# Designing a nanobody against an Advenella cupin domain-containing protein

The target is a cupin domain-containing protein from Advenella.

Target sequence: MLRCVRVYTDSRGQVQAQEGTLKYDEAERGDFTTAQMSANKVFFRHTPAGLASAWHPDPNRQLVVTLKGHLAFETEAGQHFEIREGDVLFTEETGGKGHRWRMIGDEPWVRVYITLPQDAVVPFMEN

Starting nanobody, numbered sequentially along the chain: QVQLQESGGGLVQAGGSLRLSCAAAGRTDGIYFMGWFRQAPGKEREFVGTMDLDDGKTYYADSVKGRFIISRDNAKNTVYLQMNSLKPEDTAVYYCAALRRRDDGRGATLYWGQGTQVTVSS

Here is the predicted structure of the unmutated complex.
Amino acid sequence: MLRCVRVYTDSRGQVQAQEGTLKYDEAERGDFTTAQMSANKVFFRHTPAGLASAWHPDPNRQLVVTLKGHLAFETEAGQHFEIREGDVLFTEETGGKGHRWRMIGDEPWVRVYITLPQDAVVPFMEN
Amino acid sequence: QVQLQESGGGLVQAGGSLRLSCAAAGRTDGIYFMGWFRQAPGKEREFVGTMDLDDGKTYYADSVKGRFIISRDNAKNTVYLQMNSLKPEDTAVYYCAALRRRDDGRGATLYWGQGTQVTVSS
């Protein structure tokens, strides 16, 4: 299973998180593949250990795939979750106070960002 | 727009203690994070310990847990690093760091002090 946490702004303007997965479909070769998504930009980021963000909504609808590191996240709704190597973060906030994160332990946070057009369909399945 | 000034570094024997100070000046409204990083010769800069200035929670690298204590003086925009039970491996230049929220709401700016040398002799 590919764990995905979706972070979004609800109808009241408050940022929420949903635990879930990205849905795989079986392909002809015996692989399991998500539905393809259109993407705009891809870039990598490295954050040294010990840093933390301010409260913010992410500026783009995007996937953030963690390649190395361990983080604690908090949403403005008071939800808490951790992100580790191999986890996907799907952010589609449209306002609100957003979320914040802090780094846990001594490892850097290395990740890839994949920005998505508004009409891209992310195969997210809420748990 | 934020200036950070470290003080309190020096020479100390193994097992000894030092207290570092970092005073923030300038645009200090909006600083939500202050902390300490260090760099030994030939090594990358590493996290030592940090404080969330909104709630006062502190976080430490594993190598210093139980020996180093971060505190603050809110009236003076100052954070401290009490370093106890010092080891030769703690020898490094210690840097203060701060994160200030940007005025445009697009994240934060990271500021660094100039560093203060701590040398622990065996």

All structures and statements about binding here come from computation, not from experiments.

## 1. Y32R/D55K

In CDR1, the nanobody's Tyr32 rests on target Ser53 and Ala54 and hydrogen-bonds to the backbone of Ala52 and Ala54. In CDR2, its Asp55 forms a salt bridge with target Arg100. What happens when both become positively charged?

Prediction: The design ranks far lower, with no reliable bound structure, and the starting sequence remains the template. Losing the ring or placing lysine beside Arg100 could each be responsible.

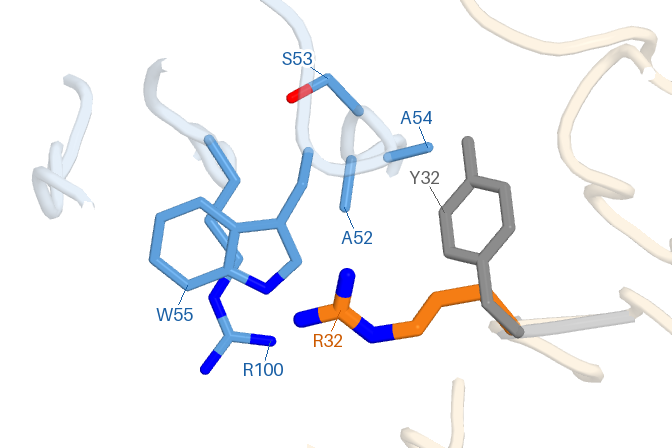
Y32R on the template's pose near target Ala52, Ser53 and Ala54, with the old side chain gray, the new one orange and target residues blue. Each close-up shows one of several predicted models, with close polar atoms joined by dashes; the description keeps to bonds found in a majority of the models.

## 2. L99V/R101P

In CDR3, Leu99 grazes target Leu51 and Ala52, while Arg101 lies against target Ala54. How does the loop take valine and proline?

Prediction: By the model, this design is much less likely to bind, and its position on the target is uncertain. Proline may constrain the loop and valine may fall short of the target, but their effects cannot be separated here. Neither is kept.

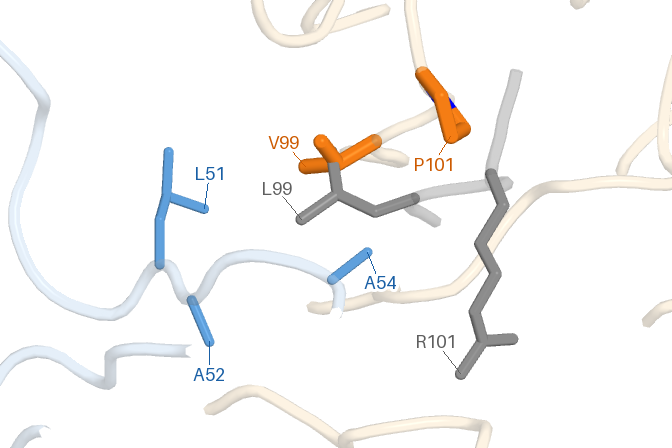
L99V/R101P beside target Leu51, Ala52 and Ala54.

## 3. F33R

Phe33 in CDR1 covers target Gly50, Leu51 and Ala52. Can arginine fill that role?

Prediction: Predicted affinity is far lower, no convincing complex forms, and the template stands. This stretch of target loop has nonpolar side chains, so it probably offers little to offset burying a charge.

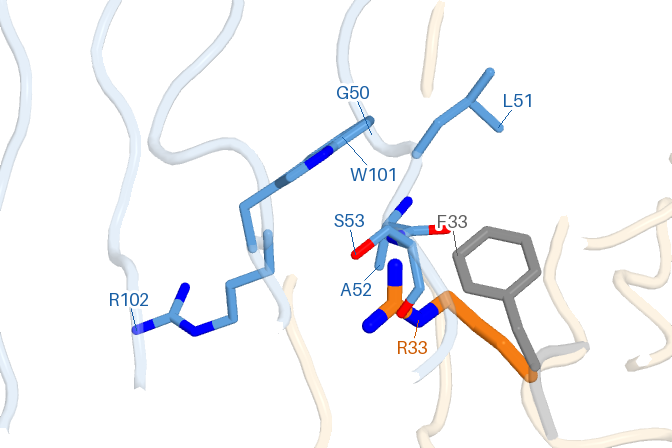
F33R on the template's pose, with target Gly50, Leu51, Ala52 and Arg102.

## 4. L99V

The nanobody's Leu99 has only a light contact with target Leu51 and Ala52. What does shortening it to valine do on its own?

Prediction: The design ranks far lower and has no dependable placement, so leucine stays. This replacement alone could account for design 2, leaving the effect of R101P unknown. So light a contact hardly explains the drop; leucine may also help shape CDR3.

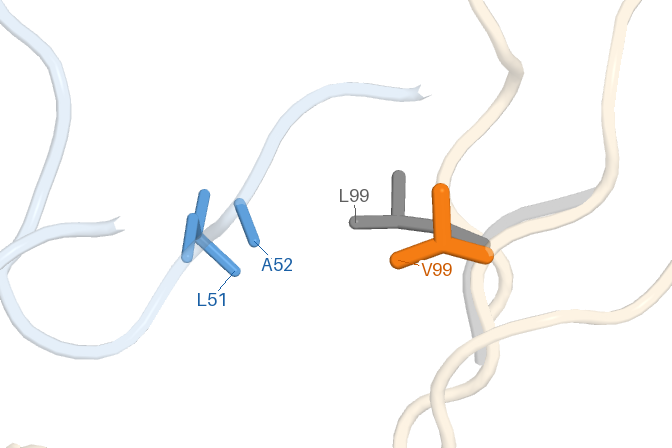
L99V on the template's pose, next to target Leu51 and Ala52.

## 5. D52W

Asp52 in CDR2 makes a salt bridge with target Arg100. What comes of trading that charge for a large aromatic ring?

Prediction: Predicted affinity is higher, and this design becomes the template. The new tryptophan lies against target Ala52, Arg100, Trp101 and Arg102 and hydrogen-bonds to the Ser53 backbone. Its broad face likely suits the flat ends and long stems of the arginines.

The nanobody's Asp54 now pairs with Arg100, and its Lys57 pairs with target Glu74, though it also nears the positive Arg100. These gains seem to outweigh three losses: Tyr32's hydrogen bond to target Ala54, Phe33's contact with target Gly50, and framework Phe47's contact with target Ala49.

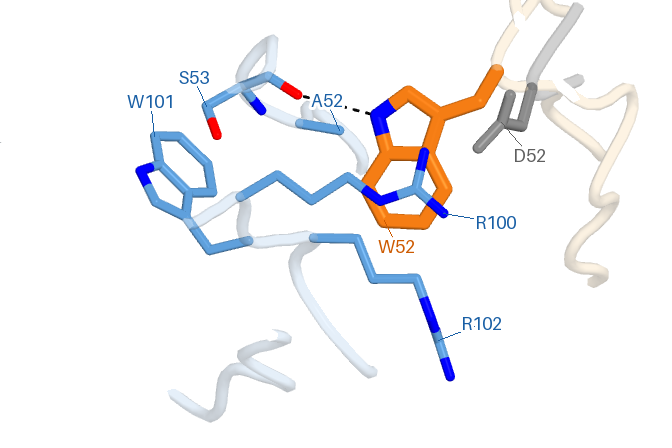
D52W among target Ala52, Ser53, Arg100, Trp101 and Arg102.

## 6. D55K

The nanobody's Asp55 still pairs with target Arg100 in the new template. How does reversing just this charge fare?

Prediction: The model finds binding much less likely and settles on no clear complex, so aspartate is retained. Lysine presumably turns attraction to Arg100 into repulsion, which may also have contributed in design 1.

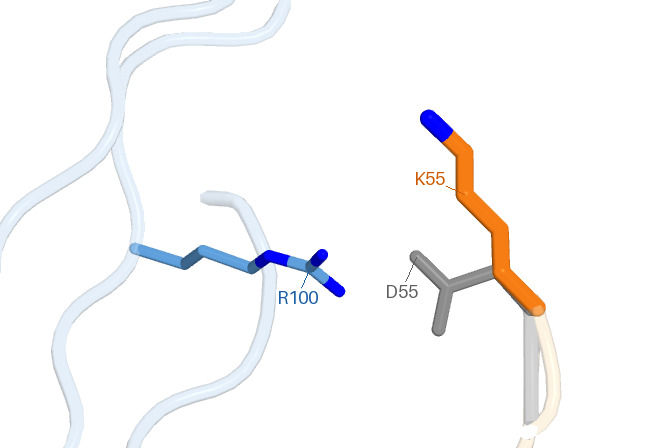
D55K on the template's pose, facing target Arg100.

## 7. Y32T

The nanobody's Tyr32 now hydrogen-bonds to the target's Ala52 backbone and rests on Ser53 and Ala54. Does threonine, smaller but also bearing a hydroxyl, serve as well?

Prediction: It ranks far lower, without a trustworthy bound arrangement, and the template is unchanged. The flat ring probably covers these small target residues in a way that threonine cannot.

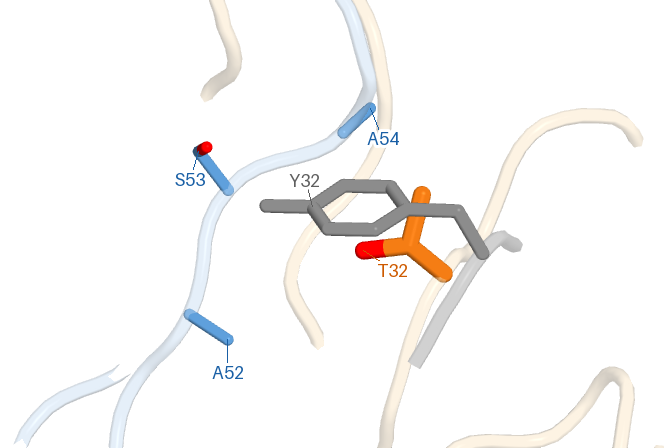
Y32T beside target Ala52, Ser53 and Ala54.

## 8. Y32R/L99M

The nanobody's Tyr32 sits on target Ala52 to Ala54, and its Leu99 now leans on target Leu51. What do two long, flexible side chains do here?

Prediction: Predicted affinity falls sharply, the model cannot place the nanobody with confidence, and both replacements are dropped. Neither can be singled out, although the result fits a preference for a ring at 32 and leucine's shape at 99.

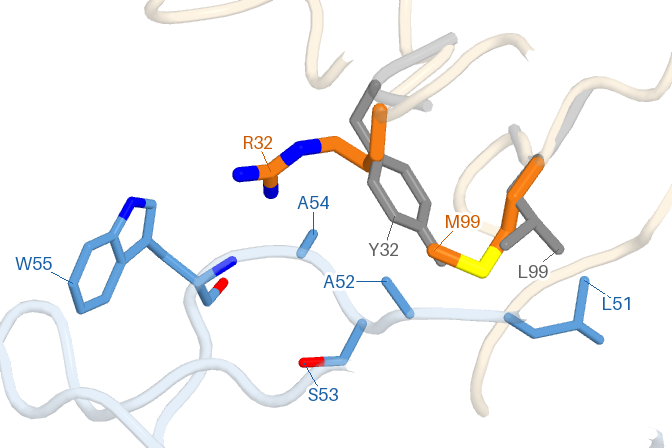
Y32R/L99M on the template's pose, along target Leu51 to Trp55.

## 9. F33L/T50D

The nanobody's Phe33 contacts target Leu51 and Ala52, while Thr50 in CDR2 just brushes target Gly50. What follows from a smaller hydrophobic residue at 33 and an acid at 50?

Prediction: The design is more likely to bind, by the model, and both replacements enter the template. Leu33 keeps only the contact with target Ala52, Asp50 forms a salt bridge with target Arg102, and the nanobody's Tyr59 gains contact with target Ile104. The new charge pair is a plausible reason, but neither replacement is tested alone. Unlike the arginine of design 3, leucine keeps position 33 nonpolar.

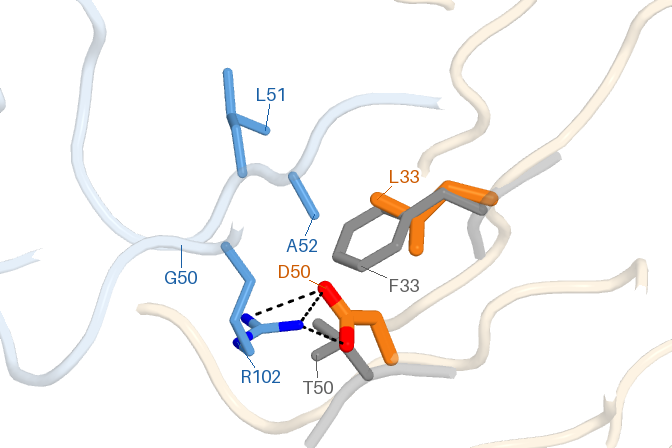
F33L/T50D with target Gly50, Leu51, Ala52 and Arg102.

## 10. D55E

Glutamate has the same charge as the nanobody's Asp55, which pairs with target Arg100, but is one carbon longer. Does the length matter?

Prediction: The design ranks lower, and Asp55 stays. Glu55 still reaches Arg100, but the nanobody's Asp54 loses its salt bridge to that arginine and its hydrogen bond to target Trp55. Tyr59 also loses touch with target Ile104. The extra length may shift CDR2, suggesting that this site depends on fit as well as charge.

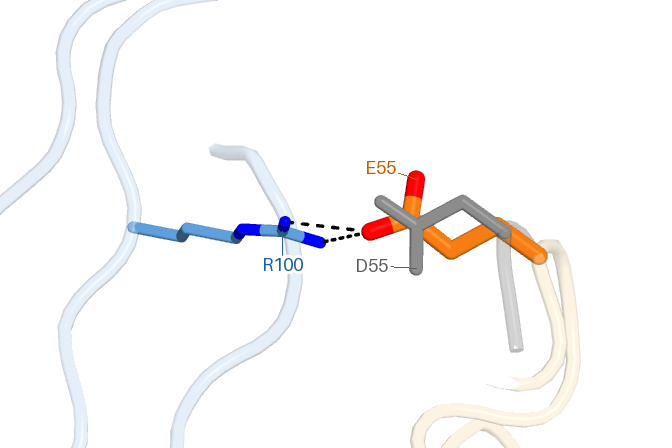
D55E next to target Arg100.

## 11. D104Y

Asp104 in CDR3 has no lasting contact with the target. What does a tyrosine do there?

Prediction: Predicted affinity is about the same, so the template is kept. Tyrosine finds no stable partner either, which probably explains the indifference. The nanobody's Arg106 picks up a contact with target Pro59, to no evident benefit.

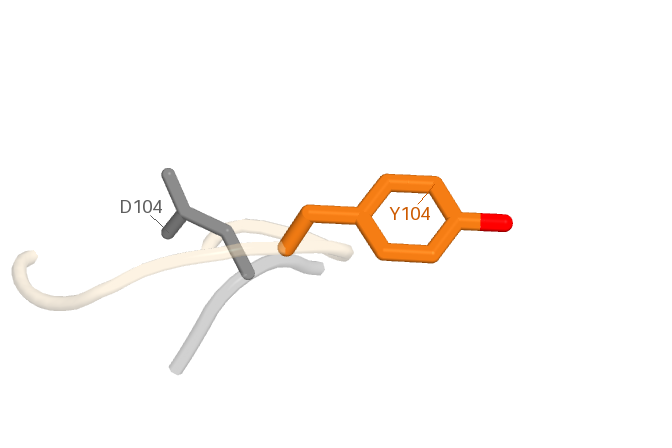
D104Y, with no target residue close enough to be drawn.

## 12. D55E/Y59I

In CDR2, Asp55 pairs with target Arg100, while Tyr59 lies on target Arg102 and Ile104 and hydrogen-bonds to the Gly105 backbone. How does glutamate at 55 combine with isoleucine at 59?

Prediction: This pair ranks far lower, yields no credible complex and is discarded. D55E alone cost less, so removing the tyrosine likely adds to the damage. Isoleucine has neither its ring nor its hydroxyl.

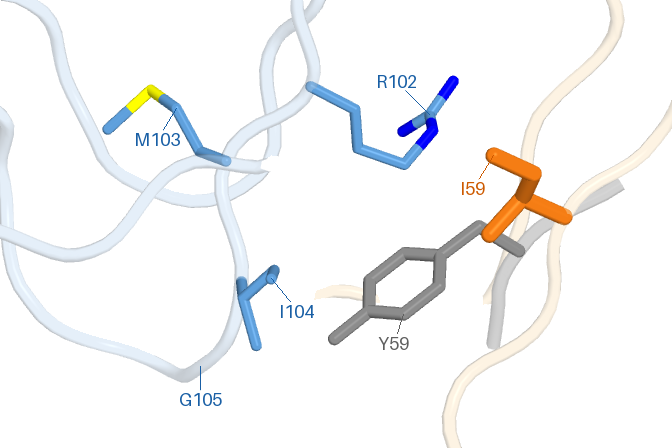
Y59I near target Arg102, Met103, Ile104 and Gly105.

## 13. Y59F/L99W

The nanobody's Tyr59 touches target Arg102, Ile104 and Gly105, and its Leu99 touches target Leu51. What if the first loses only its hydroxyl and the second grows into tryptophan?

Prediction: By the model, the design is far less likely to bind, with no well-defined placement, and the template holds. Phenylalanine may forfeit the hydrogen bond to Gly105, or tryptophan may crowd a space suited to leucine. This design cannot tell the two apart.

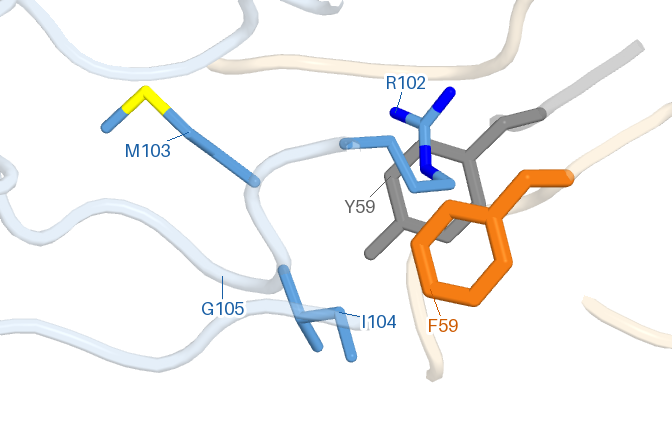
Y59F near target Arg102, Met103, Ile104 and Gly105.

## 14. D54E

Asp54 in CDR2 hydrogen-bonds to target Trp55 and forms a salt bridge with target Arg100. How does this acid respond to lengthening?

Prediction: The design ranks about level with the template and is not carried forward. Glu54 gives up both contacts and pairs with target Lys97 instead. The new partner may compensate, making position 54 more forgiving than 55.

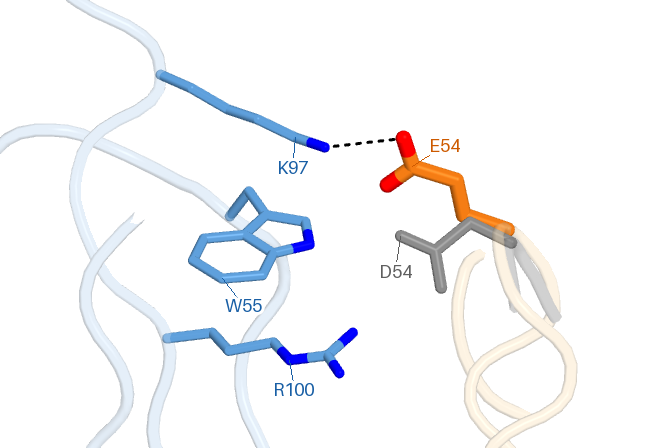
D54E with target Trp55, Lys97 and Arg100.

## 15. A108F

Ala108 in CDR3 makes no persistent contact with the target. What happens when it becomes phenylalanine?

Prediction: Predicted affinity is higher, and the replacement is kept. Phe108 settles against target Leu51 and Trp101, and the nanobody's Tyr32 gains packing against target Ala52. The ring probably helps by covering a hydrophobic patch that alanine cannot reach.

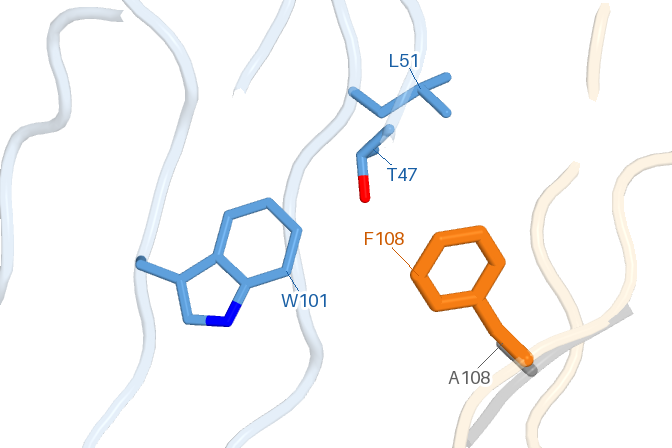
A108F beside target Thr47, Leu51 and Trp101.

## What this target wants from a binder

The best design is design 15, carrying F33L/T50D/D52W/A108F. It ranks far higher than the starting nanobody, and its interface is predicted with confidence.

Final sequence: QVQLQESGGGLVQAGGSLRLSCAAAGRTDGIYLMGWFRQAPGKEREFVGDMWLDDGKTYYADSVKGRFIISRDNAKNTVYLQMNSLKPEDTAVYYCAALRRRDDGRGFTLYWGQGTQVTVSS

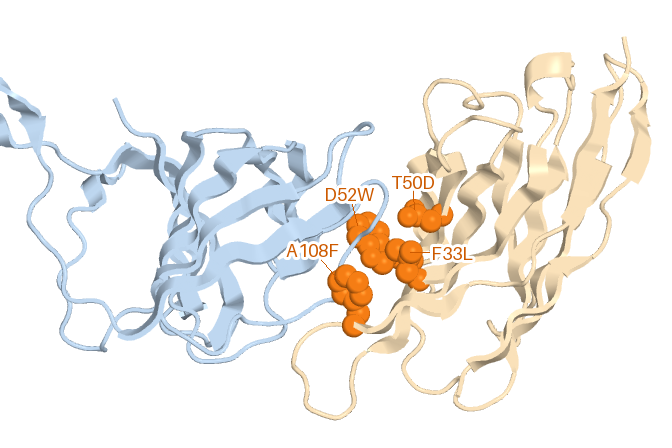
The final complex, with the target pale blue, the nanobody pale orange and side chains that differ from the start as orange spheres.

Around the target's Arg100 and Arg102, the predictions favor a large aromatic residue flanked by acids. The nanobody's Trp52 contacts both arginines, Asp50 pairs with Arg102, and Asp54 and Asp55 pair with Arg100. Position 55 does best with aspartate, whereas 54 also accepts glutamate. Tyrosine is the safest choice at 59, against target Arg102 and Ile104.

Along the target loop from Gly50 to Ala54, they favor aromatic and hydrophobic cover. The nanobody's Tyr32 spans target Ala52 to Ala54, with its Arg101 also on Ala54. Framework Phe37 and Phe47 meet target Gly50. The nanobody's Leu99, Phe108 and Leu110 surround target Leu51, with Phe108 also reaching Trp101.

The predictions argue against positive charge at nanobody positions 33 and 55, removing the ring at 32, and replacing Leu99, even with the similar valine. Added bulk appears useful where it reaches a matching surface, as at 52 and 108, and makes little difference at 104, where it does not.